A tyrosine on one of the target's helices, just after two consecutive prolines, is the landmark of this binding site. The surface also includes a serine, a stretch of leucine and valine side chains, and several charged residues. The target is a Cro/CI family transcriptional regulator from Snodgrassella, and the binder is a helical miniprotein of 80 residues.

Target sequence: MDLKSYLESKPRGEAKRLADAIKDHPSNISLWKSGRKSVPPYKCSLIQLVTNGAVTRKDLRPLDYRKHWPELEDAHDDN

Starting binder: GIEDLKKLSEKQLSEFAEEISKNDIVTAIGIYLIAGKGKEREKNVTKYYKKLSEKERKEFLSYFSKEEKKEIIKIVLKNQ

Folding the sequences together gives this model.
Amino acid sequence: MDLKSYLESKPRGEAKRLADAIKDHPSNISLWKSGRKSVPPYKCSLIQLVTNGAVTRKDLRPLDYRKHWPELEDAHDDN
Amino acid sequence: GIEDLKKLSEKQLSEFAEEISKNDIVTAIGIYLIAGKGKEREKNVTKYYKKLSEKERKEFLSYFSKEEKKEIIKIVLKNQ
């Protein structure tokens, strides 16, 4: 699930809870949600971790995730 | 919901980060930057940072502000 859809599906304050959980600012969550700022690779892993896989590293960096996590290369073929 | 890594005990945090570090050293550093405390935070940030190649360190630091980067370098130099 992409970050925008995830946050919009949750009660108010989820963006702040996510920011607190990964020690970041709600303003960065907003910029990542809108796509105006790229999510750093290590933050992608932390977001996937704290959301229990609801938002994946692939969801957060769909264009270059294979560069950062080569083990995901065949993941969508296997499902 | 959102899991709070800051609620883990030092032992739980250590075991969790070590398991993660087998496949993702950068995330293990991130875990300690977020949820680590005191001297244990500094020791583990340094431990995992030293496992990165020079290229990996440069990329990792590029995601931080100048002030945050200075803090991380101070920690690593202090705990060599």

The landmark is Tyr42, and at the outset the binder meets it with Val26, Tyr63 and Phe64. Each mutant is compared with the baseline, meaning the best design so far. All structures here are computer models, and the binding outcomes are predicted from them rather than measured.

R41A removes an arginine from the binder's third helix, where it sits near another positive charge, the target's Lys23. The swap is expected to reduce affinity, and the starting design stays. The mutant has no reliably modeled position on the target. Relieving charge repulsion would ordinarily help, so the contacts don't explain this result.

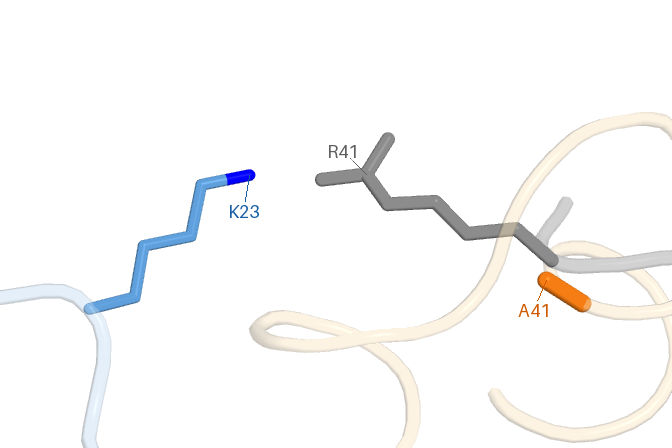
R41A beside the target's Lys23, with the old side chain in gray, the new one in orange and target residues in blue. Each close-up shows one of several predicted models, with close polar atoms joined by dashes; some don't hold up in repeat predictions, and the text doesn't count them.

T27Y puts an aromatic ring on the binder's second helix, replacing a threonine that rests against the target's Ser45 and hydrogen-bonds to it. The calculation strongly disfavors this mutant, and it is dropped. No convincing complex emerges, probably because tyrosine is too large for the space between the two proteins.

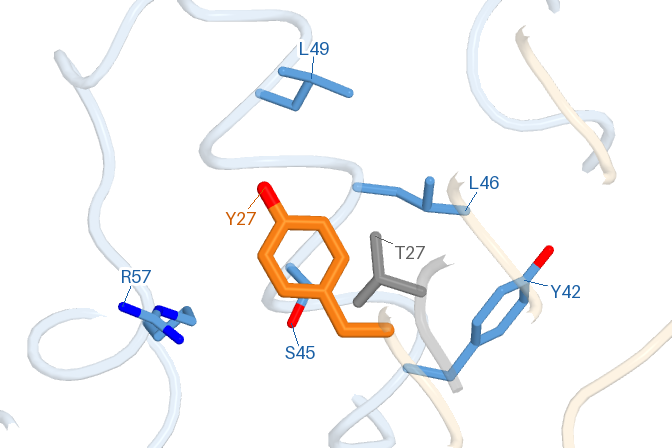
T27Y with the target's Tyr42, Ser45, Leu46, Leu49 and Arg57.

F16I/Y63K changes two aromatic residues. Phe16, in the binder's first helix, touches the target's Leu49, while Tyr63, in the fourth, lies against Pro40, Pro41 and Tyr42. The pair is computed to be unfavorable and is set aside. The binder's placement becomes uncertain. Lysine may be a poor substitute for a flat ring against prolines, but this mutant cannot separate the two swaps.

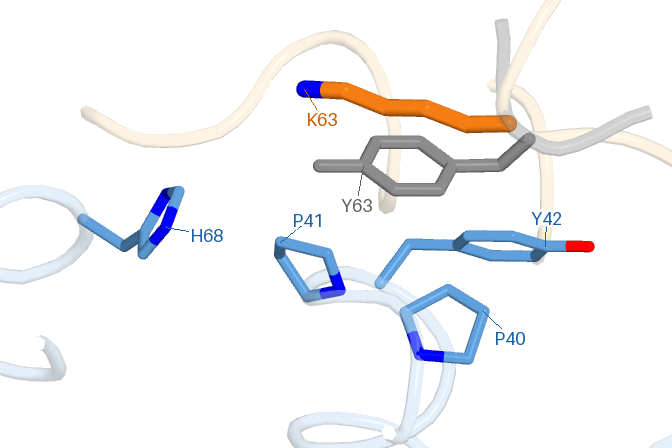
The Y63K swap near the target's Pro40, Pro41, Tyr42 and His68.

F16E replaces that same phenylalanine, next to the target's Leu49, with a negatively charged side chain. Predicted affinity is essentially unchanged, so the baseline stands. Glu16 only grazes Leu49, while the binder's Ile2 picks up a contact with the target's Tyr6. The large ring at position 16 appears dispensable.

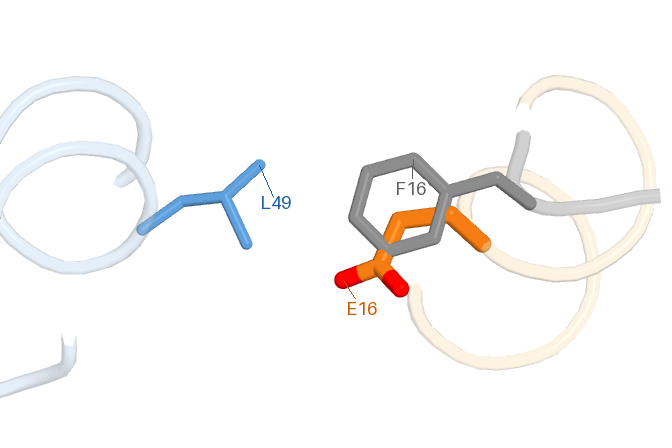
F16E next to the target's Leu49.

I34V trims one carbon from a second-helix residue that contacts the target's Ile22, Lys23 and Leu46. This is expected to enhance affinity, and the mutant becomes the baseline. Val34 keeps Ile22 and Lys23 but no longer reaches Leu46. A smaller branched side chain may let the helix sit more comfortably, though the contacts alone don't show why.

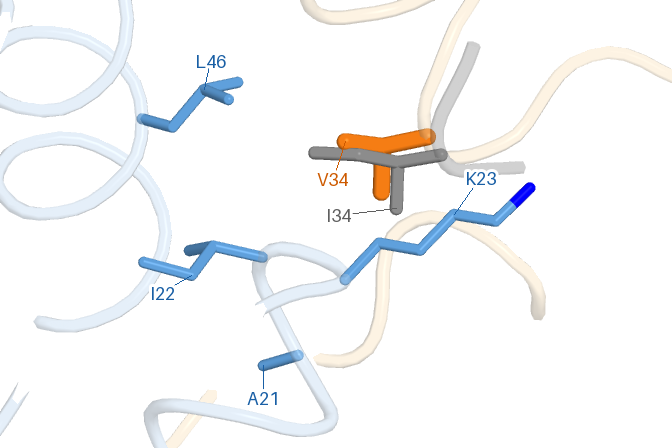
I34V among the target's Ala21, Ile22, Lys23 and Leu46.

T27A shrinks the binder's Thr27, removing the hydroxyl that hydrogen-bonds to the target's Ser45. The swap is favored by the calculation and carried forward. Ala27 hardly meets Ser45, but the binder's Asn23 now touches the target's Glu71, and Val34 reaches the target's Leu46. Together with the tyrosine result, this suggests a tight spot where small size is worth more than a hydrogen bond.

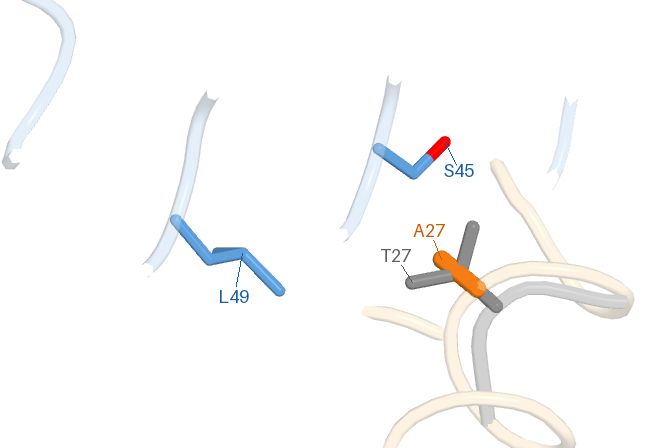
T27A with the target's Ser45 and Leu49.

D24N/V26E removes one negative charge and adds another nearby. Asp24, in the loop before the binder's second helix, hydrogen-bonds to the target's Ser45 and Trp69, leans on that tryptophan and forms a salt bridge with Arg57. The binder's Val26 touches Tyr42. A large loss of affinity is predicted, and neither swap is kept. The model cannot place this binder with confidence. Disturbing the aspartate's polar network is a plausible cause, but a charge beside Tyr42 could also contribute.

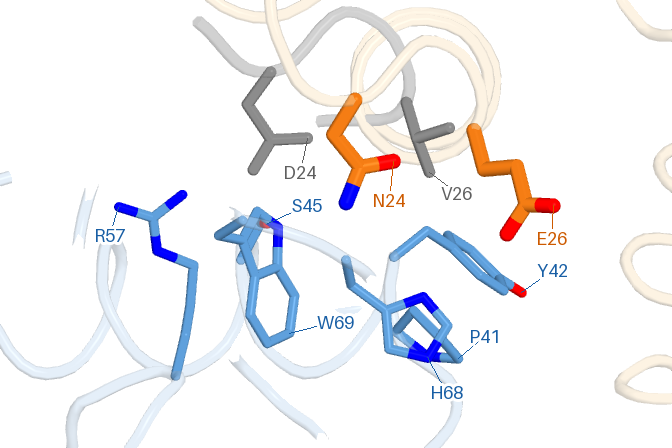
D24N/V26E with target residues including Tyr42, Ser45, Arg57 and Trp69.

I2T alters the binder's N-terminal loop, where Ile2 nestles among the target's Glu14, Arg17, Leu18 and Val50. The calculation disfavors it, so isoleucine stays. Thr2 hydrogen-bonds to Glu14 and still touches Val50, but loses Arg17 and Leu18, and the binder's Val34 slips off Leu46. The new polar bond apparently does not repay the lost nonpolar contact.

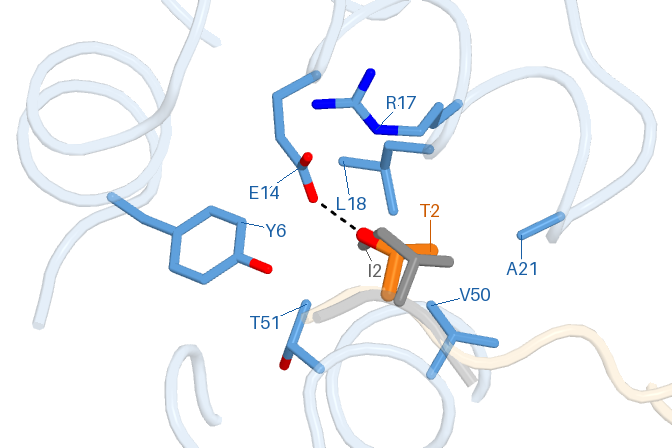
I2T with target residues including Glu14, Arg17, Leu18 and Val50.

D24E keeps the charge of the binder's Asp24, the partner of the target's Ser45, Arg57 and Trp69, and lengthens its side chain by one carbon. The result is computed to be highly unfavorable, leaving the baseline as it is. Glu24 still hydrogen-bonds to Ser45 and Trp69, and it also reaches Pro41 and the backbone of Tyr42, but the salt bridge is gone. Elsewhere some contacts form, while the binder's Ile31 and Val34 part from the target's Leu49 and Leu46. The extra length seems to push the second helix out of its seat.

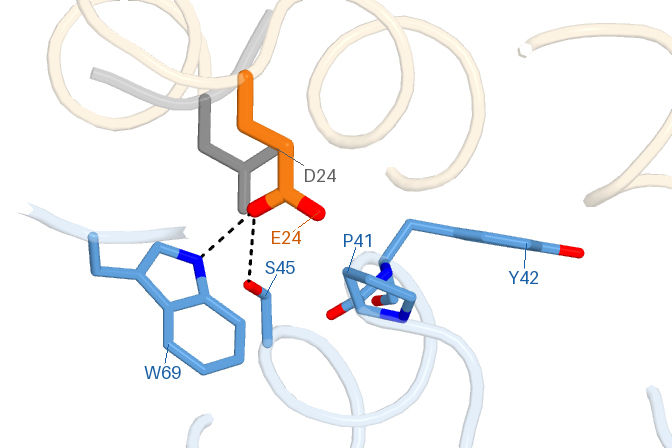
D24E with the target's Pro41, Tyr42, Ser45 and Trp69, the old binder superimposed on the new pose.

E59N swaps a glutamate in the binder's fourth helix that only brushes the target's Lys67 and His68. It is expected to reduce affinity and is not retained. Asn59 makes no consistent contact with the target. The glutamate may offer a loose attraction to Lys67, since opposite charges can interact without close packing.

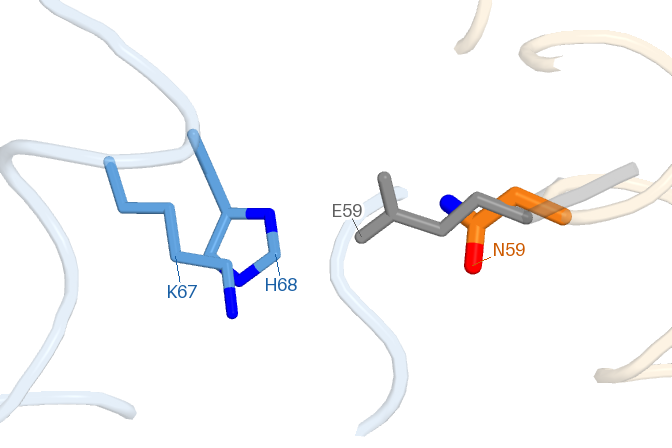
E59N near the target's Lys67 and His68.

V26Q places a longer, neutral, polar side chain where the binder's Val26 rests on the target's Tyr42. The calculation favors it, making this the new baseline. Gln26 itself only skims Pro41 and Tyr42. The binder's Tyr63 gains contact with Tyr42 and its Leu5 with Leu49, while Val34 loses Leu46. The benefit may therefore come from a small resettling of the whole binder.

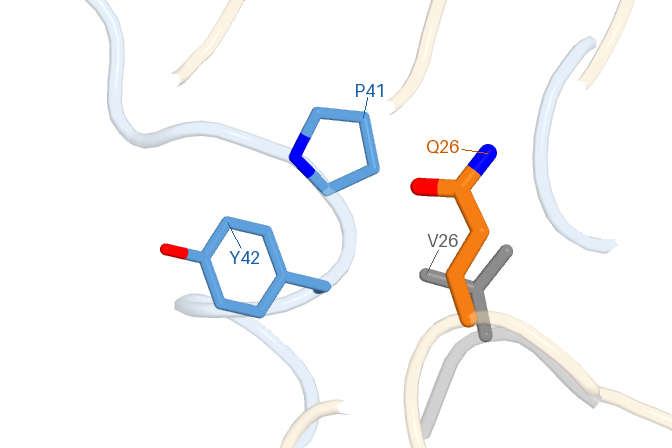
V26Q beside the target's Pro41 and Tyr42.

L5R introduces a positive charge in the binder's N-terminal loop, where Leu5 lies against the target's Leu49 and Val50. Affinity is expected to fall sharply, and leucine is kept. No dependable bound arrangement is found. Pressing arginine onto these nonpolar residues would likely strip water from its charge without supplying a partner.

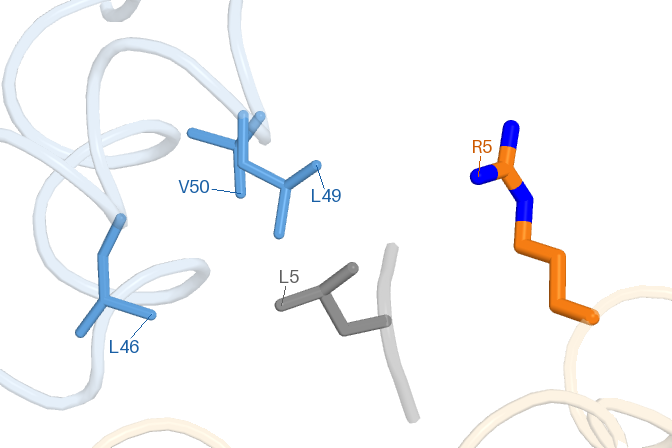
L5R superimposed on the earlier design's pose, with the target's Leu46, Leu49 and Val50.

F16I, this time alone, exchanges the binder's ring at the target's Leu49 for a branched aliphatic side chain. It is computed to be favorable and joins the baseline. Ile16 maintains the Leu49 contact, although the salt bridge from the binder's Asp24 to Arg57 disappears. Since glutamate is neutral here, isoleucine probably offers a fit that neither it nor phenylalanine achieves. The result also points to Y63K as the liability in the earlier pair, though the baseline has changed since.

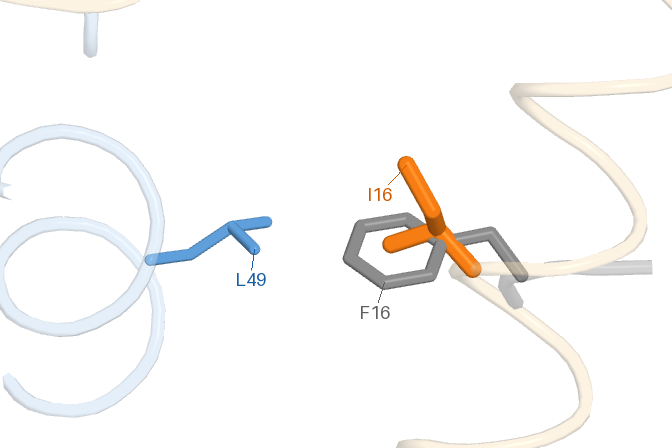
F16I next to the target's Leu49.

I2Y/L5V enlarges one residue of the binder's N-terminal loop and shrinks another. Ile2 at this stage touches the target's Tyr6, Glu14, Arg17, Leu18 and Val50, and Leu5 touches Leu49 and Val50. The combination is disfavored by the calculation and dropped. Tyr2 moves over to Leu49 and makes a backbone hydrogen bond to Asn52, while Val5 holds only Leu49. The binder's Glu3 trades Val50 and Asn52 for a backbone hydrogen bond to Arg17. This rearrangement of the loop probably outweighs the return of Asp24's salt bridge, but neither swap can be blamed alone.

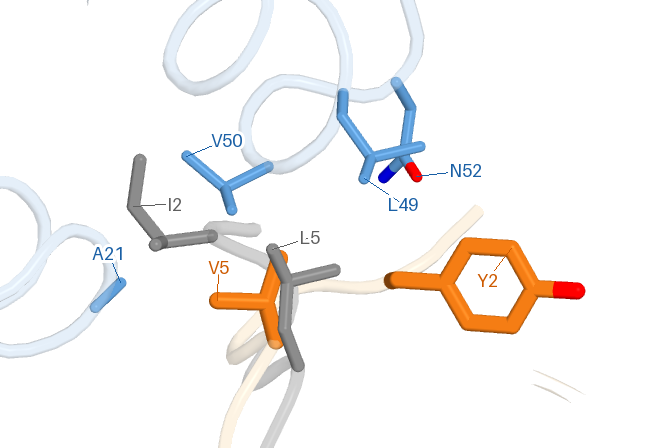
I2Y/L5V with the target's Ala21, Leu49, Val50 and Asn52, the old binder superimposed on the new pose.

E3L/F64M changes two separate binder loops. Glu3 touches the target's Val50 and Asn52, with a backbone-to-backbone hydrogen bond to the former and another hydrogen bond to the latter. Phe64 sits against Tyr42. Together the swaps are expected to enhance affinity, and both are kept. Leu3 preserves the backbone bond and lies across Leu49 and Val50, and Met64 stays on Tyr42. The binder's Gln26 and Ala27 also settle against Tyr42, and the backbone of its Leu33 bonds to Lys23. Better coverage of the nonpolar patch, a more flexible neighbor for the tyrosine, or both could be responsible.

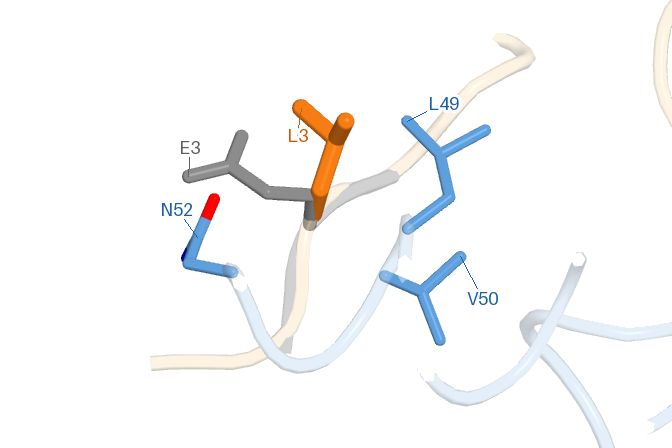
The E3L swap with the target's Leu49, Val50 and Asn52.

G30L adds a side chain to the binder's second helix, where Gly30 makes only glancing contact with the target's Tyr42 and Leu46. The mutant is computed to be strongly unfavorable, so glycine remains. Leu30 touches Tyr42, Lys43 and Leu46, but the binder's Asp24 loses its hydrogen bond to Trp69. The leucine may act as a wedge, making contacts of its own while straining the fit nearby.

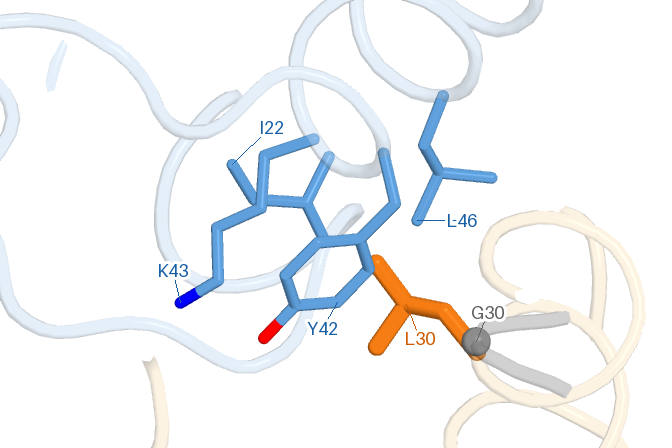
G30L among the target's Ile22, Tyr42, Lys43 and Leu46.

The best design of the series carries E3L/F16I/V26Q/T27A/I34V/F64M. The calculation favors it over the starting binder by a wide margin, and its interface is modeled with confidence.

Final binder: GILDLKKLSEKQLSEIAEEISKNDIQAAIGIYLVAGKGKEREKNVTKYYKKLSEKERKEFLSYMSKEEKKEIIKIVLKNQ

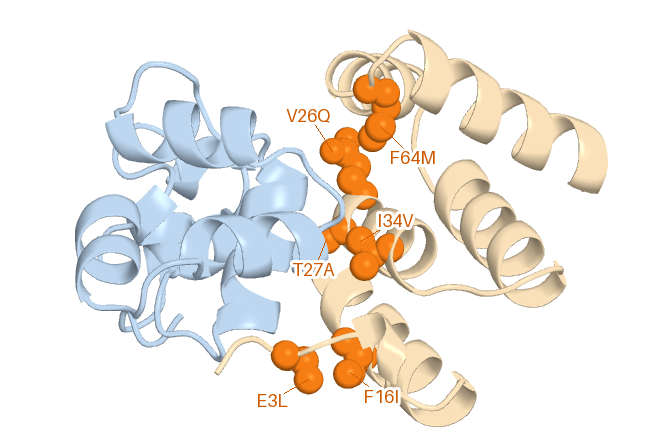
The final complex, with the target in pale blue, the binder in pale orange and the side chains that differ from the start as orange spheres.

The predictions favor a binder that covers the target's Leu49 and Val50 with aliphatic side chains, here Leu3, Leu5, Ile16 and Ile31. The binder's Ile2 extends that cover toward Leu18, and the backbone at position 3 hydrogen-bonds to Val50. Around the target's Tyr42, the preferred design gathers Gln26, Ala27, Phe60, Tyr63 and Met64, with Tyr63 also lying against the two prolines. Its polar anchor is Asp24, a short acidic side chain that bonds to the target's Ser45 and Trp69.

Along the binder's second helix, the predictions favor small residues: alanine at 27, glycine at 30 and valine at 34. They argue against bulk at 27 or 30, a longer acid at 24, arginine at 5 and threonine at 2. They also favor keeping the binder's Arg41 and Glu59, even though neither has much attractive contact with the target to show for it.